The target is an HNH nuclease domain-containing protein from Streptomyces, or possibly one domain of it.

Target sequence: MTSGLTPQHALRTWLLNVLAELGGSAPTGHALKRMERRYGTLLSPEDHEGTERDNEPKWHNRTRFERKRMERSGLLVPARESRGVWTLTEAGWDQFHLLRDTNAEFGTGAEDPPGPSAHTPKGDETPSRAEQTTQRIVRSTAVADYVKRVHDYSCQVCGIRLATPAGAYAEAAHIRALGRPHDGPDIPANVLCLCPNHHVLFDFGMLTISEDLTVADHSSGASPCRLREIPEHRIDRQYLAYHRAHHSGTARPFTS

Starting minibinder sequence: SAEEFRRKLASRDPTAVGLVVYFILEEGSDADEAAVEEAMRDPNPRVRARAQAIYRWLRRVRQR

Predicted structure:
């Protein structure tokens, strides 16, 4: 998710994970700092905006609100009994274990973030370098968020969901590209929810989609499949026709 | 709803259980417990396993 405020249920899961990692209890500032370290790259620009009152980032304030809800739900020790320190109750630990255990059972490929001892090279601070040219610049956050959310972040071509500690990840692909010379509109009828692999292939015309929603993969010669469409997100076939016409005559990649 | 509950549990999204549990705690009722029990009989093994785990968790939480 590249925009919009982080959902409260995600903040709850992140806080449970962080508190458990820290042994079940942590001062407020330490918990927030650990959350930023583990999940900061998943926060949106809106999450970082200051509040009018104290210029604290919105995601800090929203985490404090979630912490109060967790207290009322019995997951955290009441603030009066643990001032300035956030502490998991036994029920809080039970929920952490449930979430961790069920995350591992059915082969999503998703895992909890690595433990705090991992040191990695600092080399790549430019995420998505291979895709900087076509994908990042012109997406509307509202349209993109809607399309990804109604598909539950599942690729409309292959059904894969890329699980992360912050939730599932998918990309919004404009069918008729926004930029010149295409000037496609930023509306849901012109947007697909795709995994990164299929998004790249689609933008380069190696995937084409027929009016009956048959997906042809010209990069691999794989058997055609059906694009997943749902009533909440109807695709305007005129954009599919535009995409096919624009990419007509595209040769296969130089290598196979 | 029970259909939406099963659909969420069928998802490969690792956060699906967290979202479901969030709703149970914040807006839950005896009807939600019935939906969990029904999902324990779902033909999809992912739904069954997740529903069983949620059911065991519910029993532990409500016994406290």
């Amino acid at each position: 998710m590249t925009s919009g405020l982080t959902p409260q249920h995600a903040l709850r899961t992140w806080l449970l994970n962080v508190l458990a990692e820290l042994g079940g209890s942590a001062p407020t500032g330490h918990a927030l700092k650990r959350m930023e370290r583990r999940y900061g790259t998943l926060l949106s620009p809106e999450d970082h905006e200051g509040t009018e009152r104290d210029n604290e980032p919105k995601w800090h304030n929203r985490t404090r609100f979630e912490r109060k809800r967790m207290e009322r739900s019995g997951l955290l020790v009441p603030a009066r009994e643990s001032r300035g320190v956030w502490t998991l109750t036994e029920a809080g630990w039970d929920q952490f274990h449930l979430l961790r255990d069920t995350n591992a059972e059915f082969g999503t490929g998703a895992e909890d973030p690595p433990g705090p001892s991992a040191h990695t090279p600092k080399g790549d601070e430019t995420p998505s370098r291979a895709e900087q040219t076509t994908q990042r610049i012109v997406r509307s956050t509202a349209v993109a968020d809607y399309v990804k959310r109604v598909h539950d972040y599942s690729c409309q071509v292959c059904g894969i969901r890329l699980a992360t500690p912050a939730g599932a990840y998918a990309e919004a692909a404009h069918i008729r590209a926004l930029g010149r010379p295409h000037d496609g509109p930023d509306i849901p009828a012109n947007v697909l929810c795709l995994c990164p692999n299929h998004h790249v292939l689609f933008d380069f015309g190696m995937l084409t989609i027929s009016e009956d929603l048959t997906v042809a993969d010209h990069s691999s010669g794989a058997s055609p499949c059906r694009l997943r469409e749902i009533p909440e997100h109807r695709i305007d076939r005129q954009y599919l026709a535009y995409h096919r016409a624009h990419h007509s005559g595209t040769a296969r990649p130089f290598t196979s | 709803s029970a259909e939406e509950f099963r659909r969420k549990l069928a998802s490969r999204d690792p956060t699906a259980v967290g979202l479901v549990v969030y709703f149970i705690l914040e807006e839950g009722s005896d009807a939600d417990e019935a939906a969990v029990e029904e999902a324990m009989r779902d033909p999809n093994p992912r739904v069954r396993a997740r529903a069983q785990a949620i059911y065991r968790w519910l029993r532990r939480v409500r016994q406290r």

All structures, and the effects of all mutations, are computed rather than measured.

Against the starting design, the F23L mutant wins on predicted affinity. Neither phenylalanine nor leucine at this site in the binder's second helix makes steady contact with the target. The pose shifts, however: the backbone of binder Pro14 gains a hydrogen bond to target Asn103, while binder Tyr22 loses hold of target Glu66. The benefit is presumably indirect, and the mutant becomes the incumbent, the design on which further mutations are made.

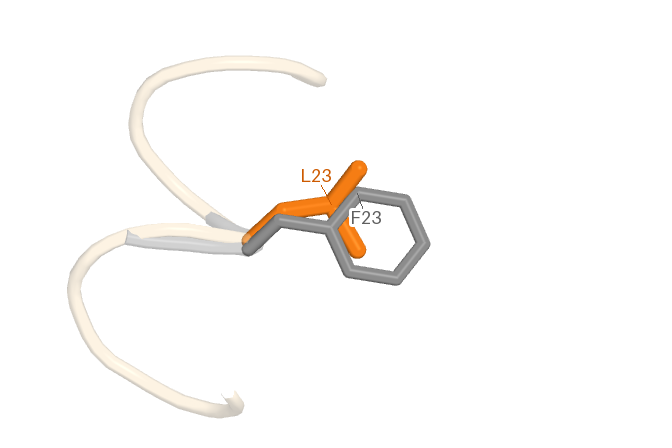
F23L is shown with the old binder laid onto the new pose, the old side chain gray and the new one orange; target residues, blue in these close-ups, are too distant to appear. These views use one predicted model apiece and draw its polar contacts as dashes; the text goes by what most predictions agree on, which may be fewer bonds.

In the K8D mutant, modelled recognition of the target is better. The mutation reverses a charge in the binder's first helix, where neither residue has a stable target partner. The pose moves again, but the contacts do not explain the gain. Asp8 joins Leu23 in the incumbent.

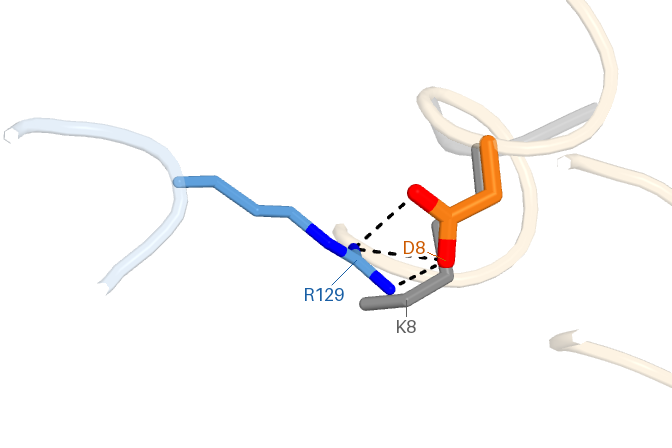
K8D is shown with target Arg129, the old binder laid onto the new pose.

Predicted binding under L25M is preserved. Leu25, in the binder's second helix, rests against target Leu75; the more flexible methionine keeps that contact and also reaches target Ser73. Either sizeable nonpolar side chain seems to serve, and the incumbent keeps its leucine.

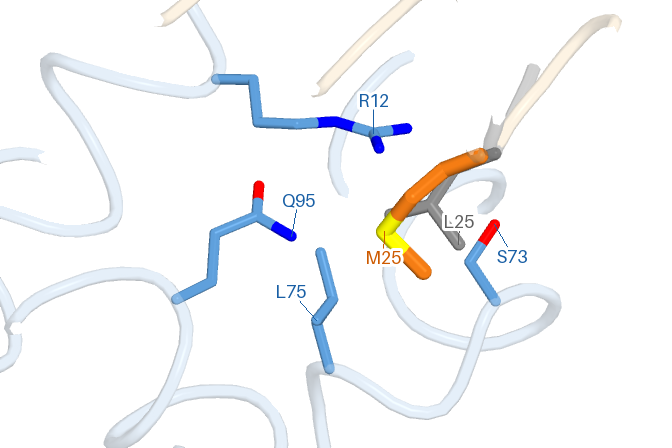
L25M is shown with target Arg12, Ser73, Leu75 and Gln95.

For V17L, computed binding is down. Leucine at this second-helix position meets the same target residues as valine, Leu99 and Thr102. Elsewhere, binder Val21 gains contact with target Leu98 and Leu99, and binder Ala53 with target Thr102. The added contacts bring no advantage, perhaps because the compact valine fits the available space better. Val17 stays.

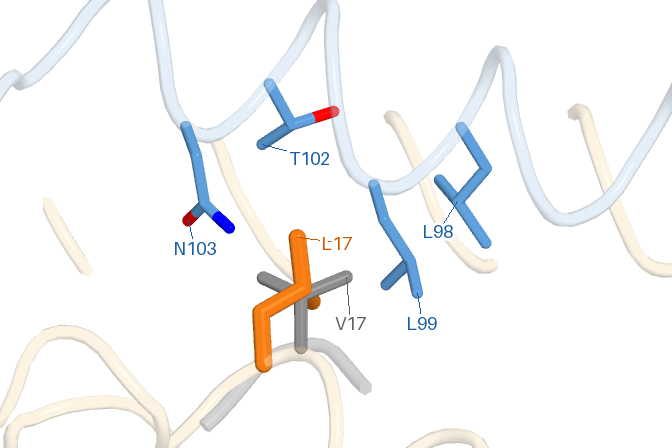
V17L is shown with target Leu98, Leu99, Thr102 and Asn103.

Against the incumbent, the W57Y mutant ties on predicted affinity. Trp57, in the binder's fourth helix, lies against target Leu98. Tyrosine retains this contact, adds packing with target Asp94 and Gln95, and hydrogen-bonds to Gln95, as suits a ring with a polar tip on a partly polar surface. In the shifted pose, binder Val61 meets target Ala91, but binder Leu25 leaves target Leu75. Gains and losses may cancel, and the incumbent is unchanged.

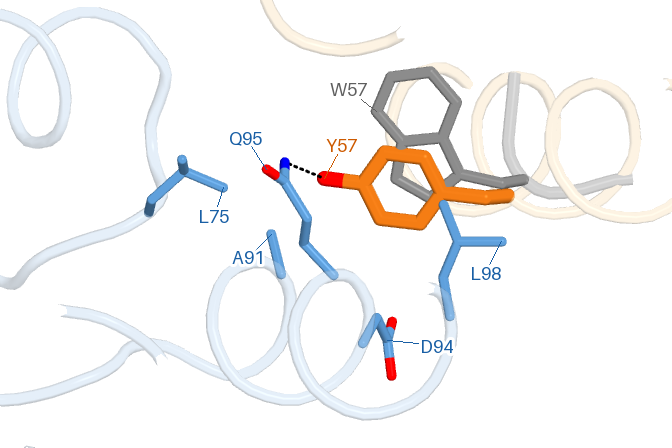
W57Y is shown with target Leu75, Ala91, Asp94, Gln95 and Leu98.

In the E4K+P14A mutant, recognition is predicted to be poorer. Position 4, in the binder's first helix, has no lasting target contact with either charge. In the loop, Ala14 keeps the backbone hydrogen bond to target Asn103 but lacks the proline's packing against target Pro114. The binder shifts, separating its Ala49 from target Phe106 and breaking the salt bridge from its Arg60 to target Asp94. Proline may help by stiffening the loop, although the two mutations cannot be judged separately. Neither is kept.

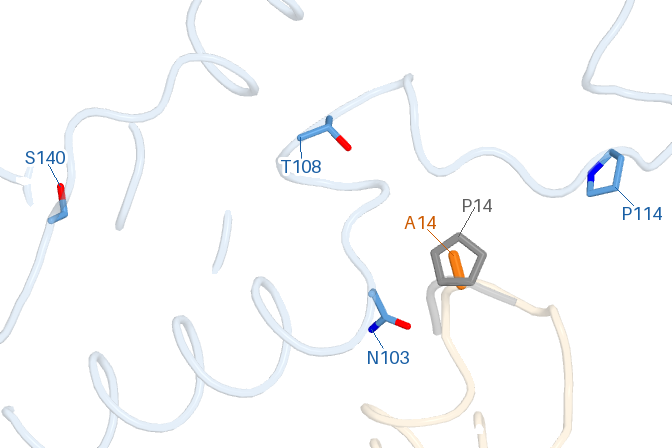
P14A is shown with target Asn103, Thr108, Pro114 and Ser140.

Modelled binding under D8N+L25A is severely impaired. Asn8 removes a negative charge from the binder and, like aspartate, forms no steady contact. Ala25 is too short to reach target Leu75 and only grazes target Arg12 and Ser73. As the pose changes, binder Val17 loses target Leu99, while binder Val21 gains target Leu98 and Leu99 and binder Trp57 gains target Asp94. A need for bulk at position 25 would fit the tolerance of methionine, but the lost charge could matter too. The pair is discarded.

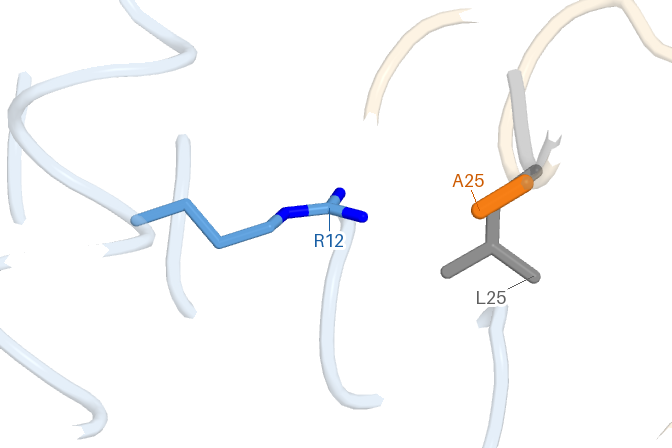
L25A is shown with target Arg12, the old binder laid onto the new pose.

For D13T+A53E, predicted binding is sharply down. Binder Asp13 is a loop residue without a steady partner in the incumbent, and Ala53, in the fourth helix, lightly brushes target Leu98 and Thr102. The mutant has no reliable pose, so its contacts cannot be read. A bulky carboxylate beside a leucine could be costly, as could disturbing the loop. The incumbent stands.

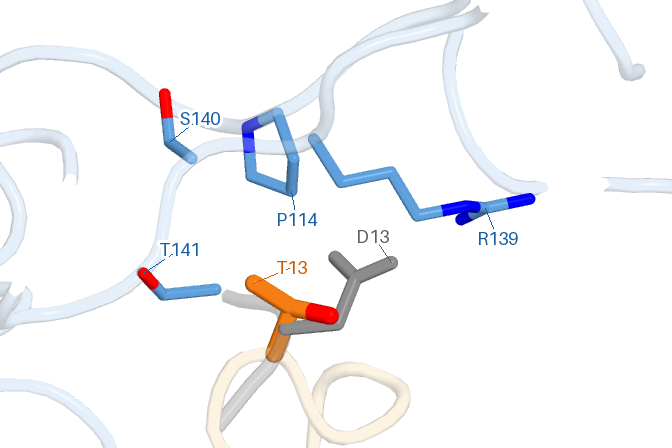
D13T is shown with target Pro114, Arg139, Ser140 and Thr141, the mutant laid onto the earlier design's pose.

Against the incumbent, the P45Y+R46F mutant loses on computed affinity. Both positions lie in the binder's fourth helix near target Phe106, which Pro45 skims and Arg46 packs against. Aromatic rings might be expected to pair with a phenylalanine, yet neither new residue settles on the target, and binder Ala49 also loses Phe106 as the pose moves. Giving up this patch plausibly explains the decline, and neither mutation is carried forward.

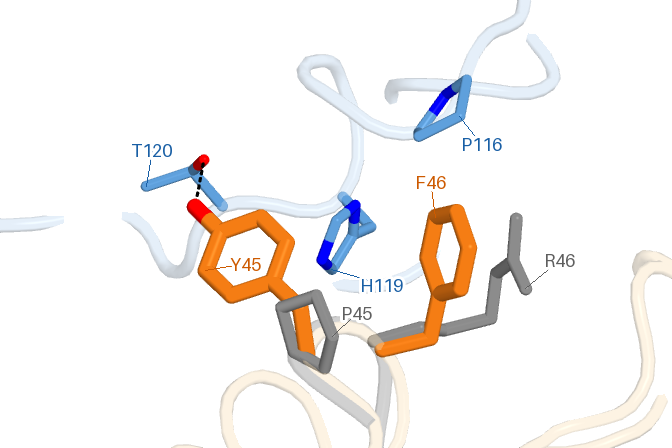
P45Y+R46F is shown with target Pro116, His119 and Thr120, the old binder laid onto the new pose.

In the Y22D mutant, predicted recognition is far poorer. In the incumbent, Tyr22 of the second helix packs against target Gln8, His9, Arg12 and Glu66, and hydrogen-bonds to Glu66 and Arg69. With aspartate, no dependable pose emerges. Although the nearby arginines might seem to invite an acid, aspartate lacks the ring's surface and reach and could be repelled by Glu66. Tyr22 is retained.

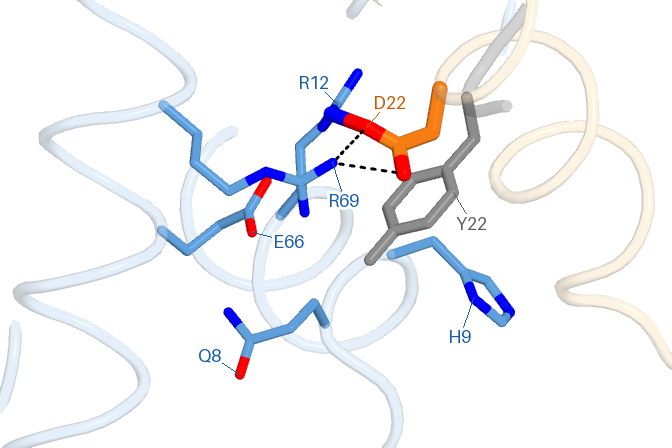
Y22D is shown with target Gln8, His9, Arg12, Glu66 and Arg69.

Computed binding under Y22G is also greatly impaired. Glycine leaves only a faint contact with target Arg12. In the rearranged complex, binder Glu26 loses its packing on target Arg12 and Arg69 and approaches the like-charged target Glu66, while binder Val17 leaves target Thr102. Binder Thr15 picks up target His9 and Ala10, evidently without compensating. Since both charged and uncharged replacements fare badly, loss of the tyrosine side chain is the likely common cause, and it again stays.

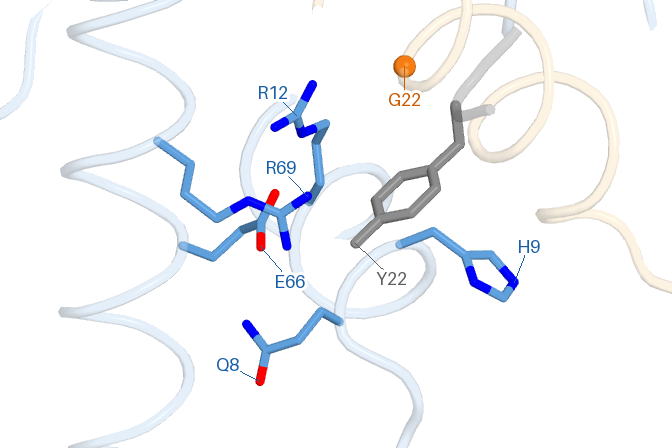
Y22G is shown with target Gln8, His9, Arg12, Glu66 and Arg69.

For V21I+E26D, modelled binding is far down. Both sites are in the binder's second helix. Ile21 extends the valine's contact with target Gln95 to Leu98 and Leu99. Asp26 preserves the glutamate's salt bridges to target Arg12 and Arg69 and its hydrogen bond to target Ser73, but no longer packs against the arginines. The pose shifts, adding contacts through binder Leu25 and Arg50 while binder Val17 loses target Leu99. The shorter acid, the larger hydrophobe or both may seat the helix less well. Neither is adopted.

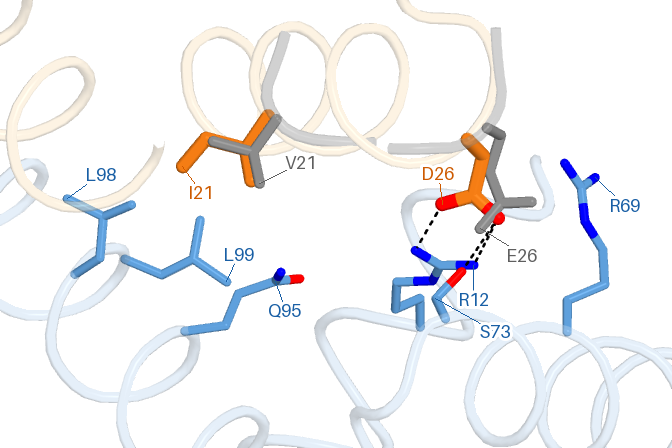
V21I+E26D is shown with target Arg12, Arg69, Ser73, Gln95, Leu98 and Leu99.

Against the incumbent, the T15L+W57Y mutant wins on predicted affinity. Thr15, in the binder's second helix, scarcely reaches target His9, whereas leucine lays its larger nonpolar surface across target His9, Ala10 and Thr13. Binder Tyr57 again packs against target Asp94, Gln95 and Leu98 and hydrogen-bonds to Gln95, now also bonding to the backbone of target Ala91. The shift costs the contacts of binder Leu25 with target Leu75 and binder Ala49 with target Phe106. Because W57Y alone tied, Leu15 probably supplies the gain, by itself or in cooperation with the tyrosine. Both enter the incumbent.

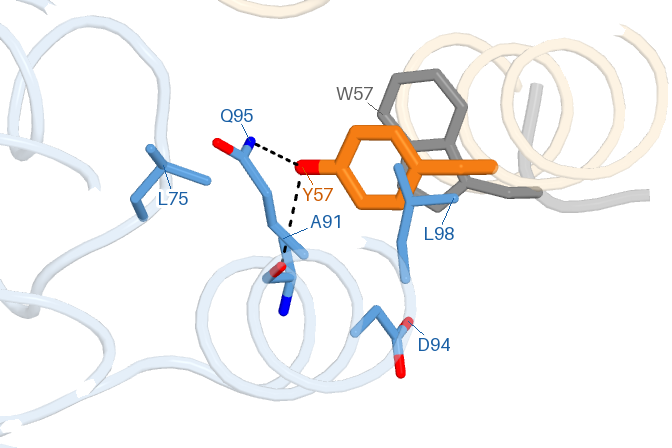
W57Y is shown with target Leu75, Ala91, Asp94, Gln95 and Leu98.

In the A49Q mutant, modelled recognition is intact. Alanine and glutamine at this fourth-helix position both make only glancing contact with target Glu105. The longer polar side chain apparently finds no useful partner, and Ala49 remains.

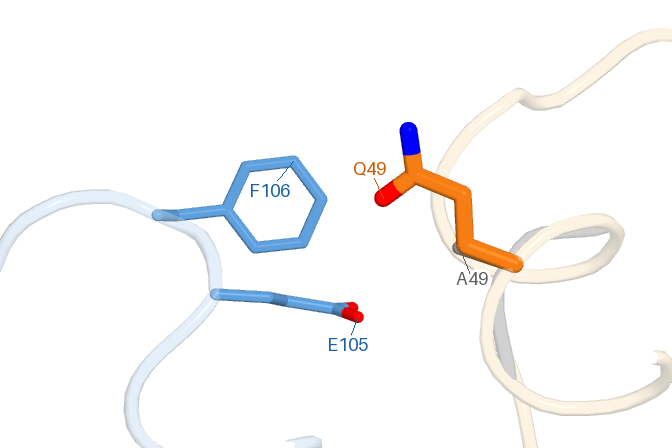
A49Q is shown with target Glu105 and Phe106, the old binder laid onto the new pose.

Predicted binding under Q52K is preserved. Neither residue at this site in the binder's fourth helix engages the target steadily, which probably explains why the added charge matters little. The incumbent keeps Gln52.

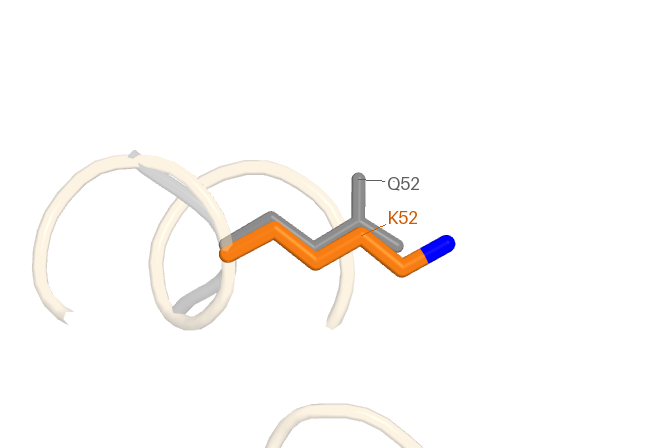
Q52K is shown, with no target residue near enough to be drawn.

For V61R, computed binding is steeply down. Val61, late in the binder's fourth helix, just touches target Ala91, whereas arginine finds no stable partner. The pose moves, and although binder Val21 gains target Leu98, hydrogen bonds are lost from the backbone of binder Pro14 to target Asn103 and from binder Tyr57 to the backbone of target Ala91. A long, charged side chain here seems to unsettle even distant parts of the interface. Val61 is kept.

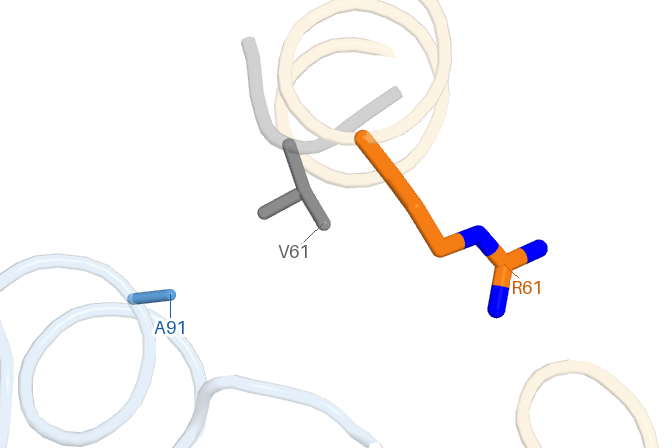
V61R is shown with target Ala91.

Against the incumbent, the R60K+V61R mutant loses heavily on predicted affinity. Binder Lys60 maintains the arginine's salt bridge to target Asp94, packs against that residue and adds a bridge to target Glu90, but Arg61 again goes unpartnered. The displaced binder gains packing through Val21 and Leu25, while its Pro14 loses the bond to target Asn103 and its Leu15 leaves target Ala10 and Thr13. V61R alone causes a large predicted loss, so the lysine need not be harmful, but it provides no rescue. The incumbent stands.

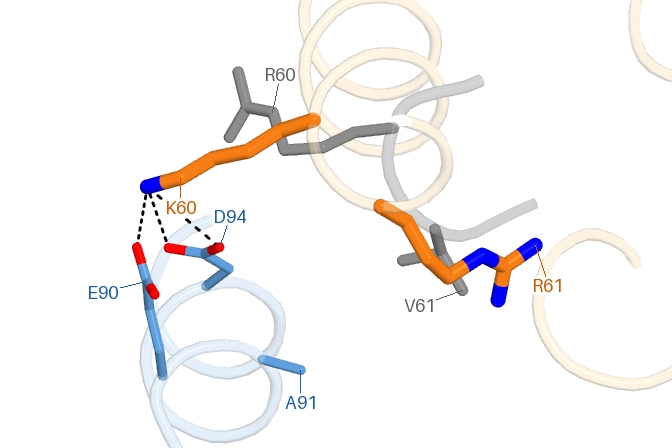
R60K+V61R is shown with target Glu90, Ala91 and Asp94.

The best design overall carries K8D+T15L+F23L+W57Y. It has a confidently modelled interface and is predicted to bind far better than the starting design.

Final sequence: SAEEFRRDLASRDPLAVGLVVYLILEEGSDADEAAVEEAMRDPNPRVRARAQAIYRYLRRVRQR

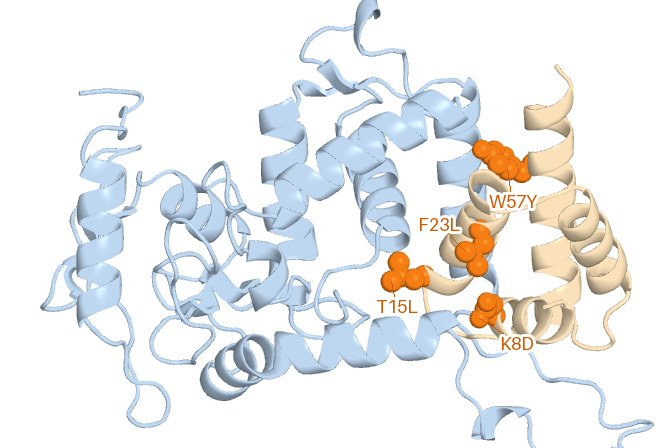
The final complex is shown with the target pale blue, the binder pale orange and the side chains that differ from the start as orange spheres.

The predictions favor a binder whose second helix places a tyrosine at position 22 against target Gln8, His9, Arg12 and Arg69, and an acid at 26, best left as glutamate, between the two arginines and Ser73. Leucines at binder positions 15 and 19 cover the target surface around His9, and compact Val17 meets target Leu99. In the preceding loop, the backbone of binder Pro14 bonds to target Asn103. Along the fourth helix, the favored design uses Arg46, Arg50 and Ile54 to pack against target Phe106, Thr102 and Leu98, respectively, an aromatic residue at 57 (tyrosine when paired with Leu15) beside target Gln95, and a positive charge at 60 for target Asp94. Binder Asp8 and Leu23 are preferred despite lacking steady contacts, while positions 49 and 52 tolerate the polar replacements tried.

The predictions disfavor stripping the ring from binder position 22, enlarging Val17 to leucine and placing arginine at 61. On the weaker evidence of paired mutations, they also argue against shrinking residues 25 or 26, replacing Pro14, putting an acid at 53 and introducing aromatics at 45 and 46. Extra contacts alone do not raise predicted affinity for this target; the favored side chains appear to be those that fit their own patch while leaving the rest of the binder well seated.